# Fitting a nanobody to an ankyrin repeat protein from Pithovirus

A surface that mixes greasy and charged side chains poses an awkward problem. A binder has to cover the nonpolar patches while offering partners to any polar groups it cuts off from water. The site here, on an ankyrin repeat protein from Pithovirus LCPAC401, is such a surface, with leucine, valine and aromatic rings lying among arginine, lysine and amide side chains.

The target sequence, possibly one domain of the full protein: MKIMYNIRIVSFQLACARGQIEIVKSYIPYITPEEVRSDNNRAFGYACALGGLEMAQLLVKSFNLTKEDVRSGDNFALQKACDNNQIETAKWLVETFDFTKDDICAKNNFMIWAACWTGSILTVKWLVKEFKLTIQDLNRINPRISSFQAACEMGHFKIVKWLAEEFNLIERDDRAIECARTGGYEEIERWLVERFK

The starting binder, a 115-residue nanobody: QVQLQESGGGLVQAGGSLRLSCAVSGIIFNGYLIYWYRQAPGKQRELVAIIIEDDYTIYADSAKGRFTISRDNTKNTVYLQMDNLKPEDTAVYYCNAERRGQQYWGQGTQVTVSS

A model of the two together, with the target as the first chain:
């Protein structure tokens, strides 16, 4: 009984992460309200992070997940949708569950920082435009470098160019140049040097 | 395109250890589930371990307590630490990346455990 219970819940969570809609539907009659919410709503978090919008919507409808459920794990679901560039899921979460700019800017603007770090350009553009992020938001440090510098260090040239243009970044930022160099991205480094001269 | 390259295989005596690496390129690493599989000659490919995001791991019974899957997002690399190796662990080890049914496989790395 205990062993079968653990195998069932793990298989369910994995199916959610894989976006296996029909398999998840076959599990739903056997998953309790407590099981689906286990580990800070891990199943829902993985649906948002990996499984796609339809899977996330299926779980909300099937288990009547609340705003509190959706916000579990310090907004794990929204954070991971953003980190993994799951833009339709992120937009749906914000619209359906009333996430605010305060939610988006929490943890010293970690959400935009992480999107820059992971190269999630659709998420970066959406966060900036939808929530009217400012240069102050962009300049927050997490934990060692800013969001712009994170994009430089990780080699996300499209994000670097877009942010530079969007915020008219023309003042010399030696840390951004060092980040591009540390990451080994000579093209970004040269572009920054030319732009900041 | 997505490319996976395993490394770290080789010949080791029973009771020894190996650390396999799977380098992933061509995509944002954080969008994928990562698996380790193995296949011994004449046998079916079998699951060894899964890592979901960077914190949830699932192991086959044959691997529990001896193998550890982990990932380093800054290097886009997944590892399989294999301790207390047994001759039965001899196989080609494959990593696999999956996103909603789309799968990418490495070419495999040979692990041989001598008695």
């Amino acid at each position: 009984m205990k062993i079968m219970y653990n195998i069932r819940i793990v298989s369910f969570q994995l199916a959610c992460a894989r976006g296996q809609i029909e398999i998840v539907k076959s599990y739903i009659p056997y998953i309790t309200p407590e099981e689906v919410r286990s580990d800070n709503n891990r199943a829902f978090g993985y649906a948002c992070a990996l499984g796609g919008l339809e899977m996330a919507q299926l779980l909300v409808k099937s288990f009547n997940l609340t705003k509190e459920d959706v916000r579990s794990g310090d907004n794990f679901a929204l954070q991971k949708a953003c980190d993994n560039n799951q833009i339709e899921t992120a937009k749906w979460l914000v619209e359906t569950f009333d996430f605010t700019k305060d939610d988006i800017c929490a943890k010293n603007n970690f959400m935009i920082w992480a999107a820059c770090w992971t190269g999630s350009i659709l998420t970066v553009k959406w966060l900036v435009k939808e929530f009217k992020l400012t240069i102050q938001d962009l300049n927050r440090i997490n934990p060692r470098i800013s969001s712009f510098q994170a994009a430089c260090e990780m080699g996300h040239f499209k994000i670097v160019k877009w942010l530079a243009e969007e915020f008219n970044l023309i003042e010399r930022d030696d840390r951004a140049i060092e980040c591009a160099r540390t990451g080994g991205y000579e093209e970004i480094e040269r572009w920054l040097v030319e732009r900041f001269k | 395109q997505v490319q996976l390259q395993e490394s770290g295989g080789g010949l080791v005596q029973a009771g020894g250890s190996l650390r396999l690496s799977c380098a992933v390129s061509g995509i944002i690493f954080n969008g994928y589930l990562i698996y380790w599989y193995r296949q011994a000659p004449g046998k079916q490919r079998e699951l060894v371990a899964i890592i979901i995001e960077d914190d949830y791991t699932i192991y086959a019974d044959s691997a529990k307590g001896r193998f550890t899957i982990s990932r380093d997002n800054t290097k886009n690399t997944v590892y399989l630490q294999m301790d207390n190796l047994k001759p039965e662990d001899t196989a080609v080890y494959y990593c696999n990346a999956e996103r909603r049914g789309q799968q990418y496989w490495g070419q495999g790395t040979q692990v041989t455990v001598s008695s």

Residues are numbered sequentially along each chain, not by an antibody scheme. Every structure and every verdict on binding is computed, not measured.

In the starting model, the nanobody's CDR2 loop lies against target V10, Q13, R42 and Y46 and forms a salt bridge with K80. CDR1 reaches target A17, R18, L50 and N84, while CDR3 meets R18 and the region around G51 and Q86. Each candidate is made from the current lead and compared with it, beginning with this design.

## Y to R at position 56

Replacing Y with R at position 56 in CDR2 is predicted to be strongly deleterious. The tyrosine hydrogen-bonds to target Q13 and rests against R42 and Y46, whereas the arginine variant cannot be placed reliably. Losing the ring and bringing a positive charge near target R42 are both plausible causes.

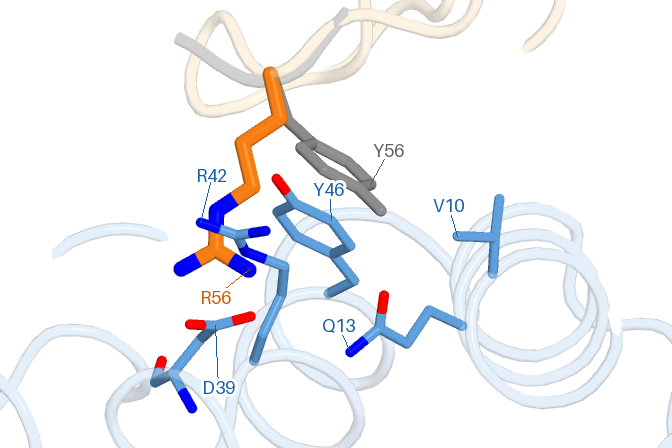
Y to R at position 56, overlaid on the earlier design's pose, with the old side chain in gray, the new one in orange and target residues, including Q13, R42 and Y46, in blue. In every panel, a dashed line is a polar contact in that particular model; only those that persist from model to model count as bonds in the text.

## R to K at position 100

With K in place of R at position 100 in CDR3, the candidate ranks worse. The arginine lies over target G51 and G52 and hydrogen-bonds to Q86 and the backbone of L50. The lysine variant's binding mode is uncertain. Charge is preserved, so the flat guanidinium group, with its spread of hydrogen-bond donors, may be what matters.

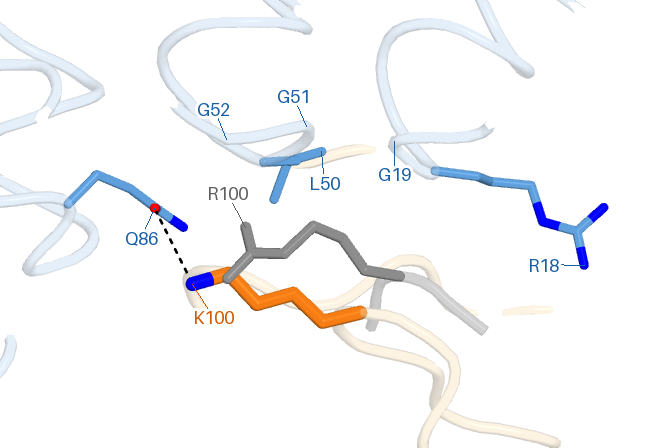
R to K at position 100, near target L50, G51, G52 and Q86.

## L to M at position 33

Predicted affinity decreases when L becomes M at position 33 in CDR1. The leucine sits against target A17, R18 and L50, and no dependable pose emerges with methionine. Both are nonpolar, so a longer, unbranched chain may simply fit this spot less well.

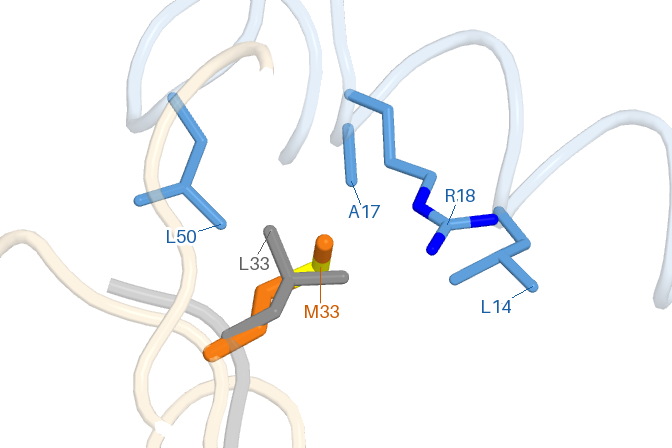
L to M at position 33, beside target A17, R18 and L50.

## N to H at position 30 and Y to F at position 56

Together, N to H at position 30 and Y to F at position 56 are predicted to be beneficial, and this candidate becomes the lead. The asparagine made a backbone hydrogen bond with target N84. Histidine also bonds to N84, adds a bond to the backbone of D83 and touches T118. Phenylalanine gives up the hydrogen bond to target Q13 but lies against Q13, R42 and Y46, suggesting that the hydroxyl is dispensable.

Elsewhere, binder D55 gains a hydrogen bond to target Y46 and binder I58 reaches L14, while binder L33, E98 and R100 each lose some contact. Neither mutation can be credited alone.

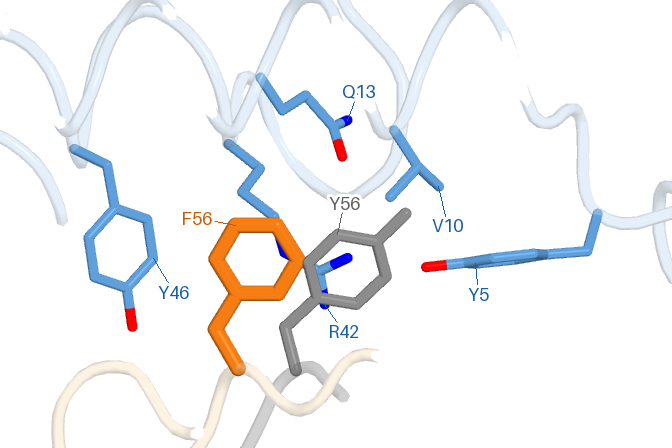
Y to F at position 56, among target Q13, R42 and Y46.

## E to D at position 53

Shortening E to D at position 53 in CDR2 increases predicted affinity, and the mutation is carried forward. Aspartate keeps the salt bridge with target K80 and the contact with Y46, but trades a hydrogen bond to N84 for one to Y46. Binder D55 switches from bonding with Y46 to a backbone hydrogen bond with target R42. The shorter acid seems well sized to engage K80 and Y46 at once.

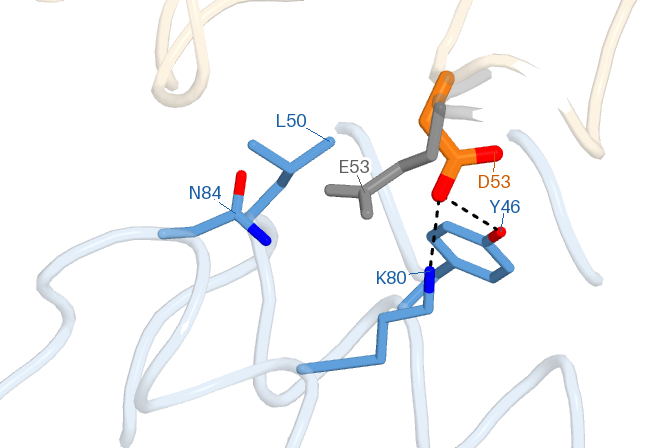
E to D at position 53, with target Y46, K80 and N84.

## D to P at position 53

The candidate with D to P at position 53 ranks far worse, and its placement is unresolved. Proline cannot reproduce aspartate's salt bridge to target K80 or its side-chain hydrogen bond to Y46. Its ring may also strain the loop.

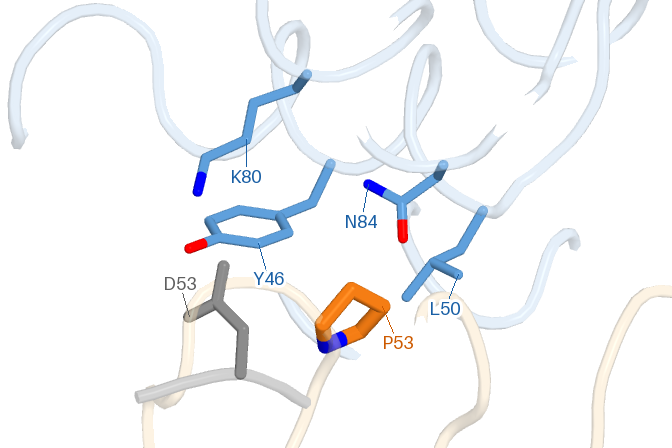
D to P at position 53, overlaid on the earlier design's pose near target Y46 and K80.

## F to R at position 56

Changing F to R at position 56 sharply decreases predicted affinity. The phenyl ring lies against target Q13, R42 and Y46, and arginine again leaves the model without a trustworthy arrangement. The same result from either aromatic residue suggests that this site prefers a ring to a flexible cation.

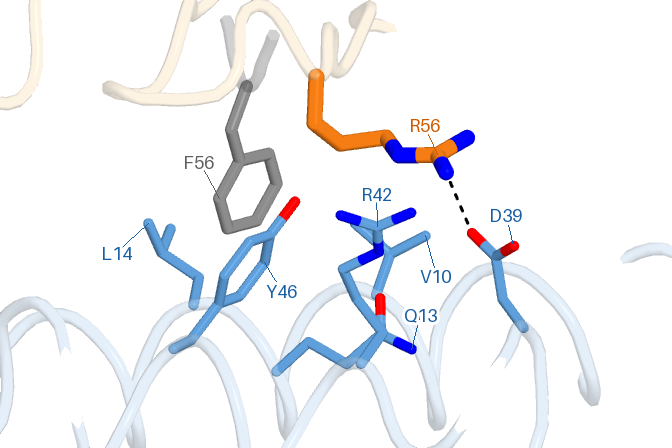
F to R at position 56, near target Q13, R42 and Y46.

## Y to H at position 32 and L to Q at position 33

Combining Y to H at position 32 with L to Q at position 33 is predicted to be strongly deleterious. In the lead, the tyrosine only grazes target L50, while the leucine contacts R18 and L50. The variant has no convincing docked position. A polar amide may suit the leucine's niche poorly, though the histidine could also be responsible.

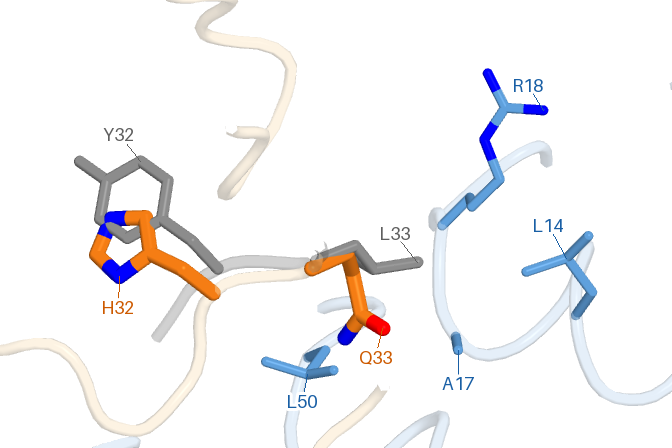
Y to H at position 32 and L to Q at position 33, overlaid on the earlier design's pose by target A17, R18 and L50.

## D to F at position 53

Swapping D for F at position 53 gives a candidate that ranks worse. The ring fits against target Y46, A49, L50 and K80, but the salt bridge and the hydrogen bond to Y46 are gone. Binder D55 returns to bonding with Y46 and lets go of R42. Broader nonpolar contact apparently does not repay the loss of the acid.

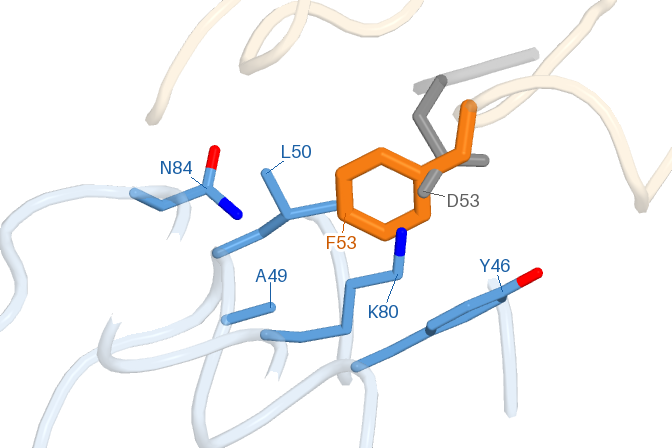
D to F at position 53, among target Y46, A49, L50 and K80.

## I to F at position 52 and F to M at position 56

Predicted affinity falls steeply with I to F at position 52 plus F to M at position 56. Both original residues lean on target Y46, and the one at 56 also meets Q13 and R42. The new complex is too uncertain to read. Crowding at 52, loss of the ring at 56, or both could be the cause.

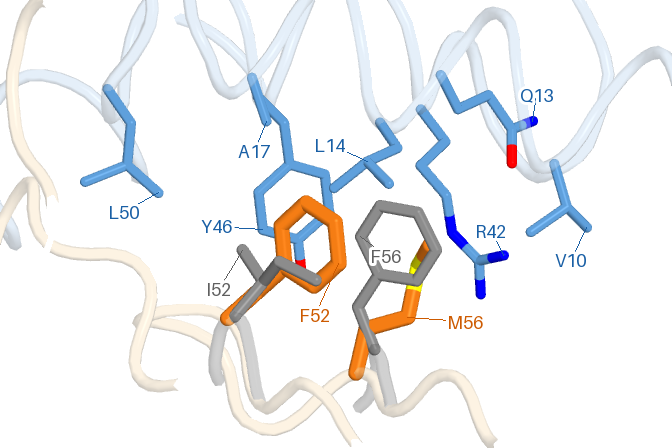
I to F at position 52 and F to M at position 56, overlaid on the earlier design's pose around target Q13, R42 and Y46.

## I to A at position 58

Trimming I to A at position 58 in CDR2 is predicted to be strongly deleterious. Isoleucine spans target V10 and L14, but alanine reaches only V10. Binder D53 also loses hold of target Y46, and new contacts from binder H30 to target D83 and from binder D55 to K80 do not compensate. The larger side chain probably both covers a greasy patch and steadies the loop.

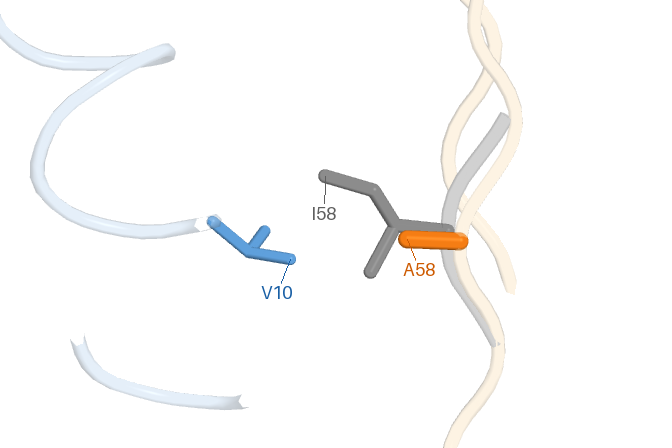
I to A at position 58 near target V10, with the old binder overlaid on the new pose.

## D to G at position 55

With D to G at position 55 in CDR2, the candidate ranks far worse and cannot be positioned with any certainty. The aspartate's hydrogen bond to target R42 uses backbone, which glycine also has, so the contacts alone do not explain this. Glycine may make the loop too flexible.

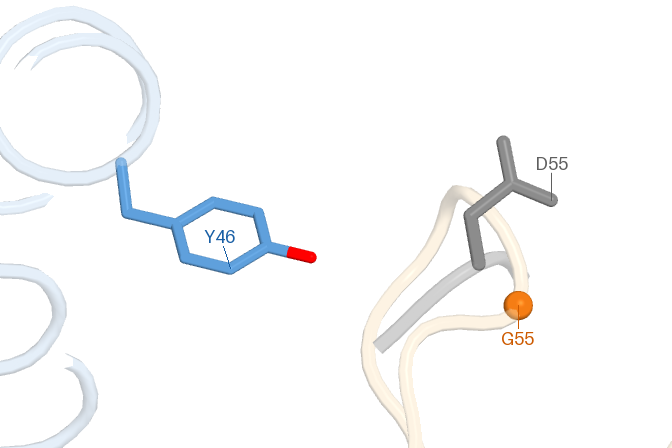
D to G at position 55, near target Y46.

## D to V at position 53 and R to S at position 100

Pairing D to V at position 53 with R to S at position 100 brings a large decrease in predicted affinity. Valine touches target L50 but abandons Y46 and K80. Serine makes no lasting contact where arginine lay on target G52. Binder D55 also loses its bond to target R42, and binder F56 its contact with Q13. Either mutation could contribute, since both remove a charged interface residue.

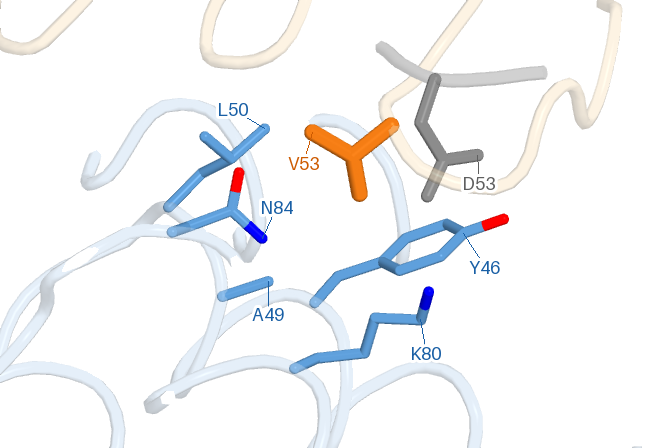
D to V at position 53, with target Y46, L50 and K80.

## I to N at position 28 and G to M at position 31

Predicted affinity increases with I to N at position 28 and G to M at position 31, making this the new lead. Both CDR1 positions had only skimmed the target, 28 near T118 and G119, and 31 near L50 and N84. Now asparagine hydrogen-bonds to the backbone of target T118, and methionine lies along N84 and N85, although binder L33 slips off L50. The pair seems to put underused positions to work, but their separate shares are unknown.

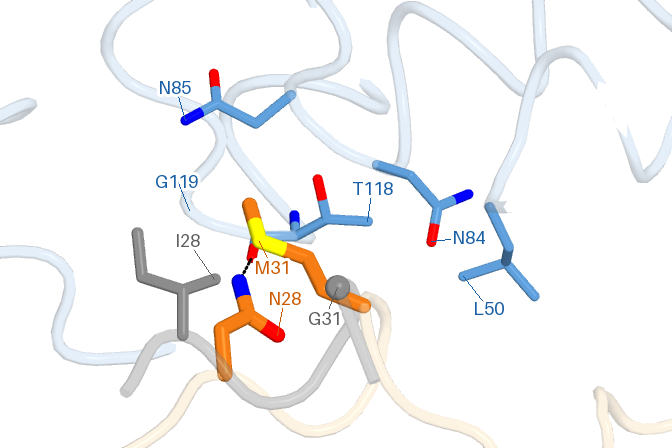
I to N at position 28 and G to M at position 31, by target N84, N85 and T118.

## D to Q at position 55

The mutation D to Q at position 55 is predicted to be neutral, so the lead keeps aspartate. The backbone hydrogen bond to target R42 survives, while binder I52 loses a contact with L14. Set beside the glycine result, this suggests that the position benefits from a side chain but need not be charged.

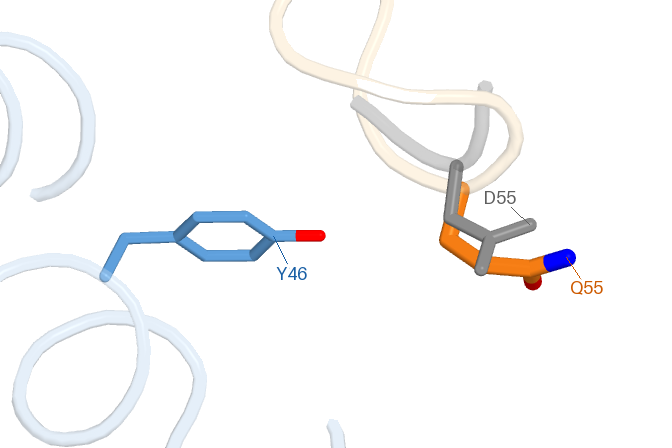
D to Q at position 55, near target Y46.

## L to I at position 33 and R to Q at position 99

The candidate carrying L to I at position 33 and R to Q at position 99 ranks better, and both mutations are kept. Leucine was touching target R18, whereas isoleucine meets A17 and L50. In CDR3, arginine only brushed target Q86, and glutamine has no persistent partner. A compact, branched side chain may suit position 33, but removing a positive charge near target arginines could matter too.

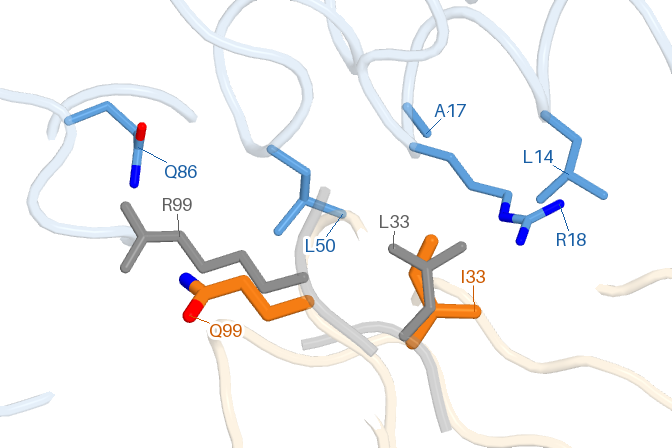
L to I at position 33 and R to Q at position 99, with target A17, R18, L50 and Q86.

## F to V at position 29

Changing F to V at position 29 in CDR1 is predicted to be beneficial, and it joins the lead. Neither residue keeps in contact with the target, so direct contacts do not explain the gain. Binder D55 acquires a hydrogen bond to target Y46, and binder R100 engages G52 and Q86, while binder I33 leaves L50. The smaller side chain may act indirectly, through loop shape.

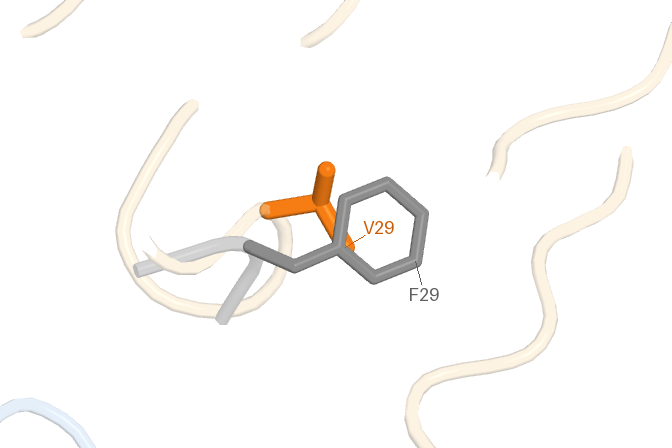
F to V at position 29, with no target residue close enough to be drawn.

## What this target wants from a binder

That lead is the best design overall. It ranks far better than the start, and its interface is predicted with confidence.

Its sequence: QVQLQESGGGLVQAGGSLRLSCAVSGINVHMYIIYWYRQAPGKQRELVAIIIDDDFTIYADSAKGRFTISRDNTKNTVYLQMDNLKPEDTAVYYCNAEQRGQQYWGQGTQVTVSS

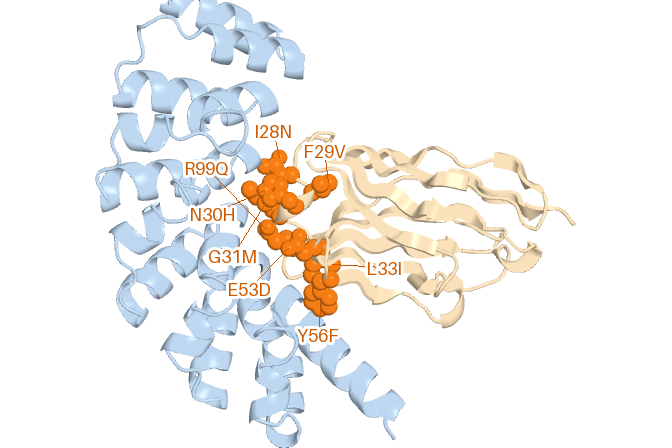
The whole final complex, with the target in pale blue, the binder in pale orange and side chains that differ from the start as orange spheres.

The predictions favor a closely fitted CDR2. They point to an aromatic ring at position 56 against target Q13, R42 and Y46, a short acid at 53 linking Y46 and K80, and a sizable hydrophobe at 58 covering V10 and L14. Binder I52 rests on target L14 and Y46, and position 55 accepts either D or Q.

In CDR1, the favored design has a branched hydrophobe at 33 by target A17 and R18, and a small valine at 29. Binder N28, H30 and M31 engage the target loops around N84 and T118, though each arrived as part of a pair. In CDR3, arginine at 100 is preferred for target Q86 and the stretch from L50 to G52. Binder Y35 and E98 hold target R18, and framework T74 meets W117 and M154, but these positions are untested.

The predictions argue against arginine at 56, nonpolar residues at 53, glycine at 55, alanine at 58, methionine at 33 and lysine at 100. Even a swap that preserves charge or greasiness can lower predicted affinity here, so side-chain length and shape deserve as much attention as chemical class.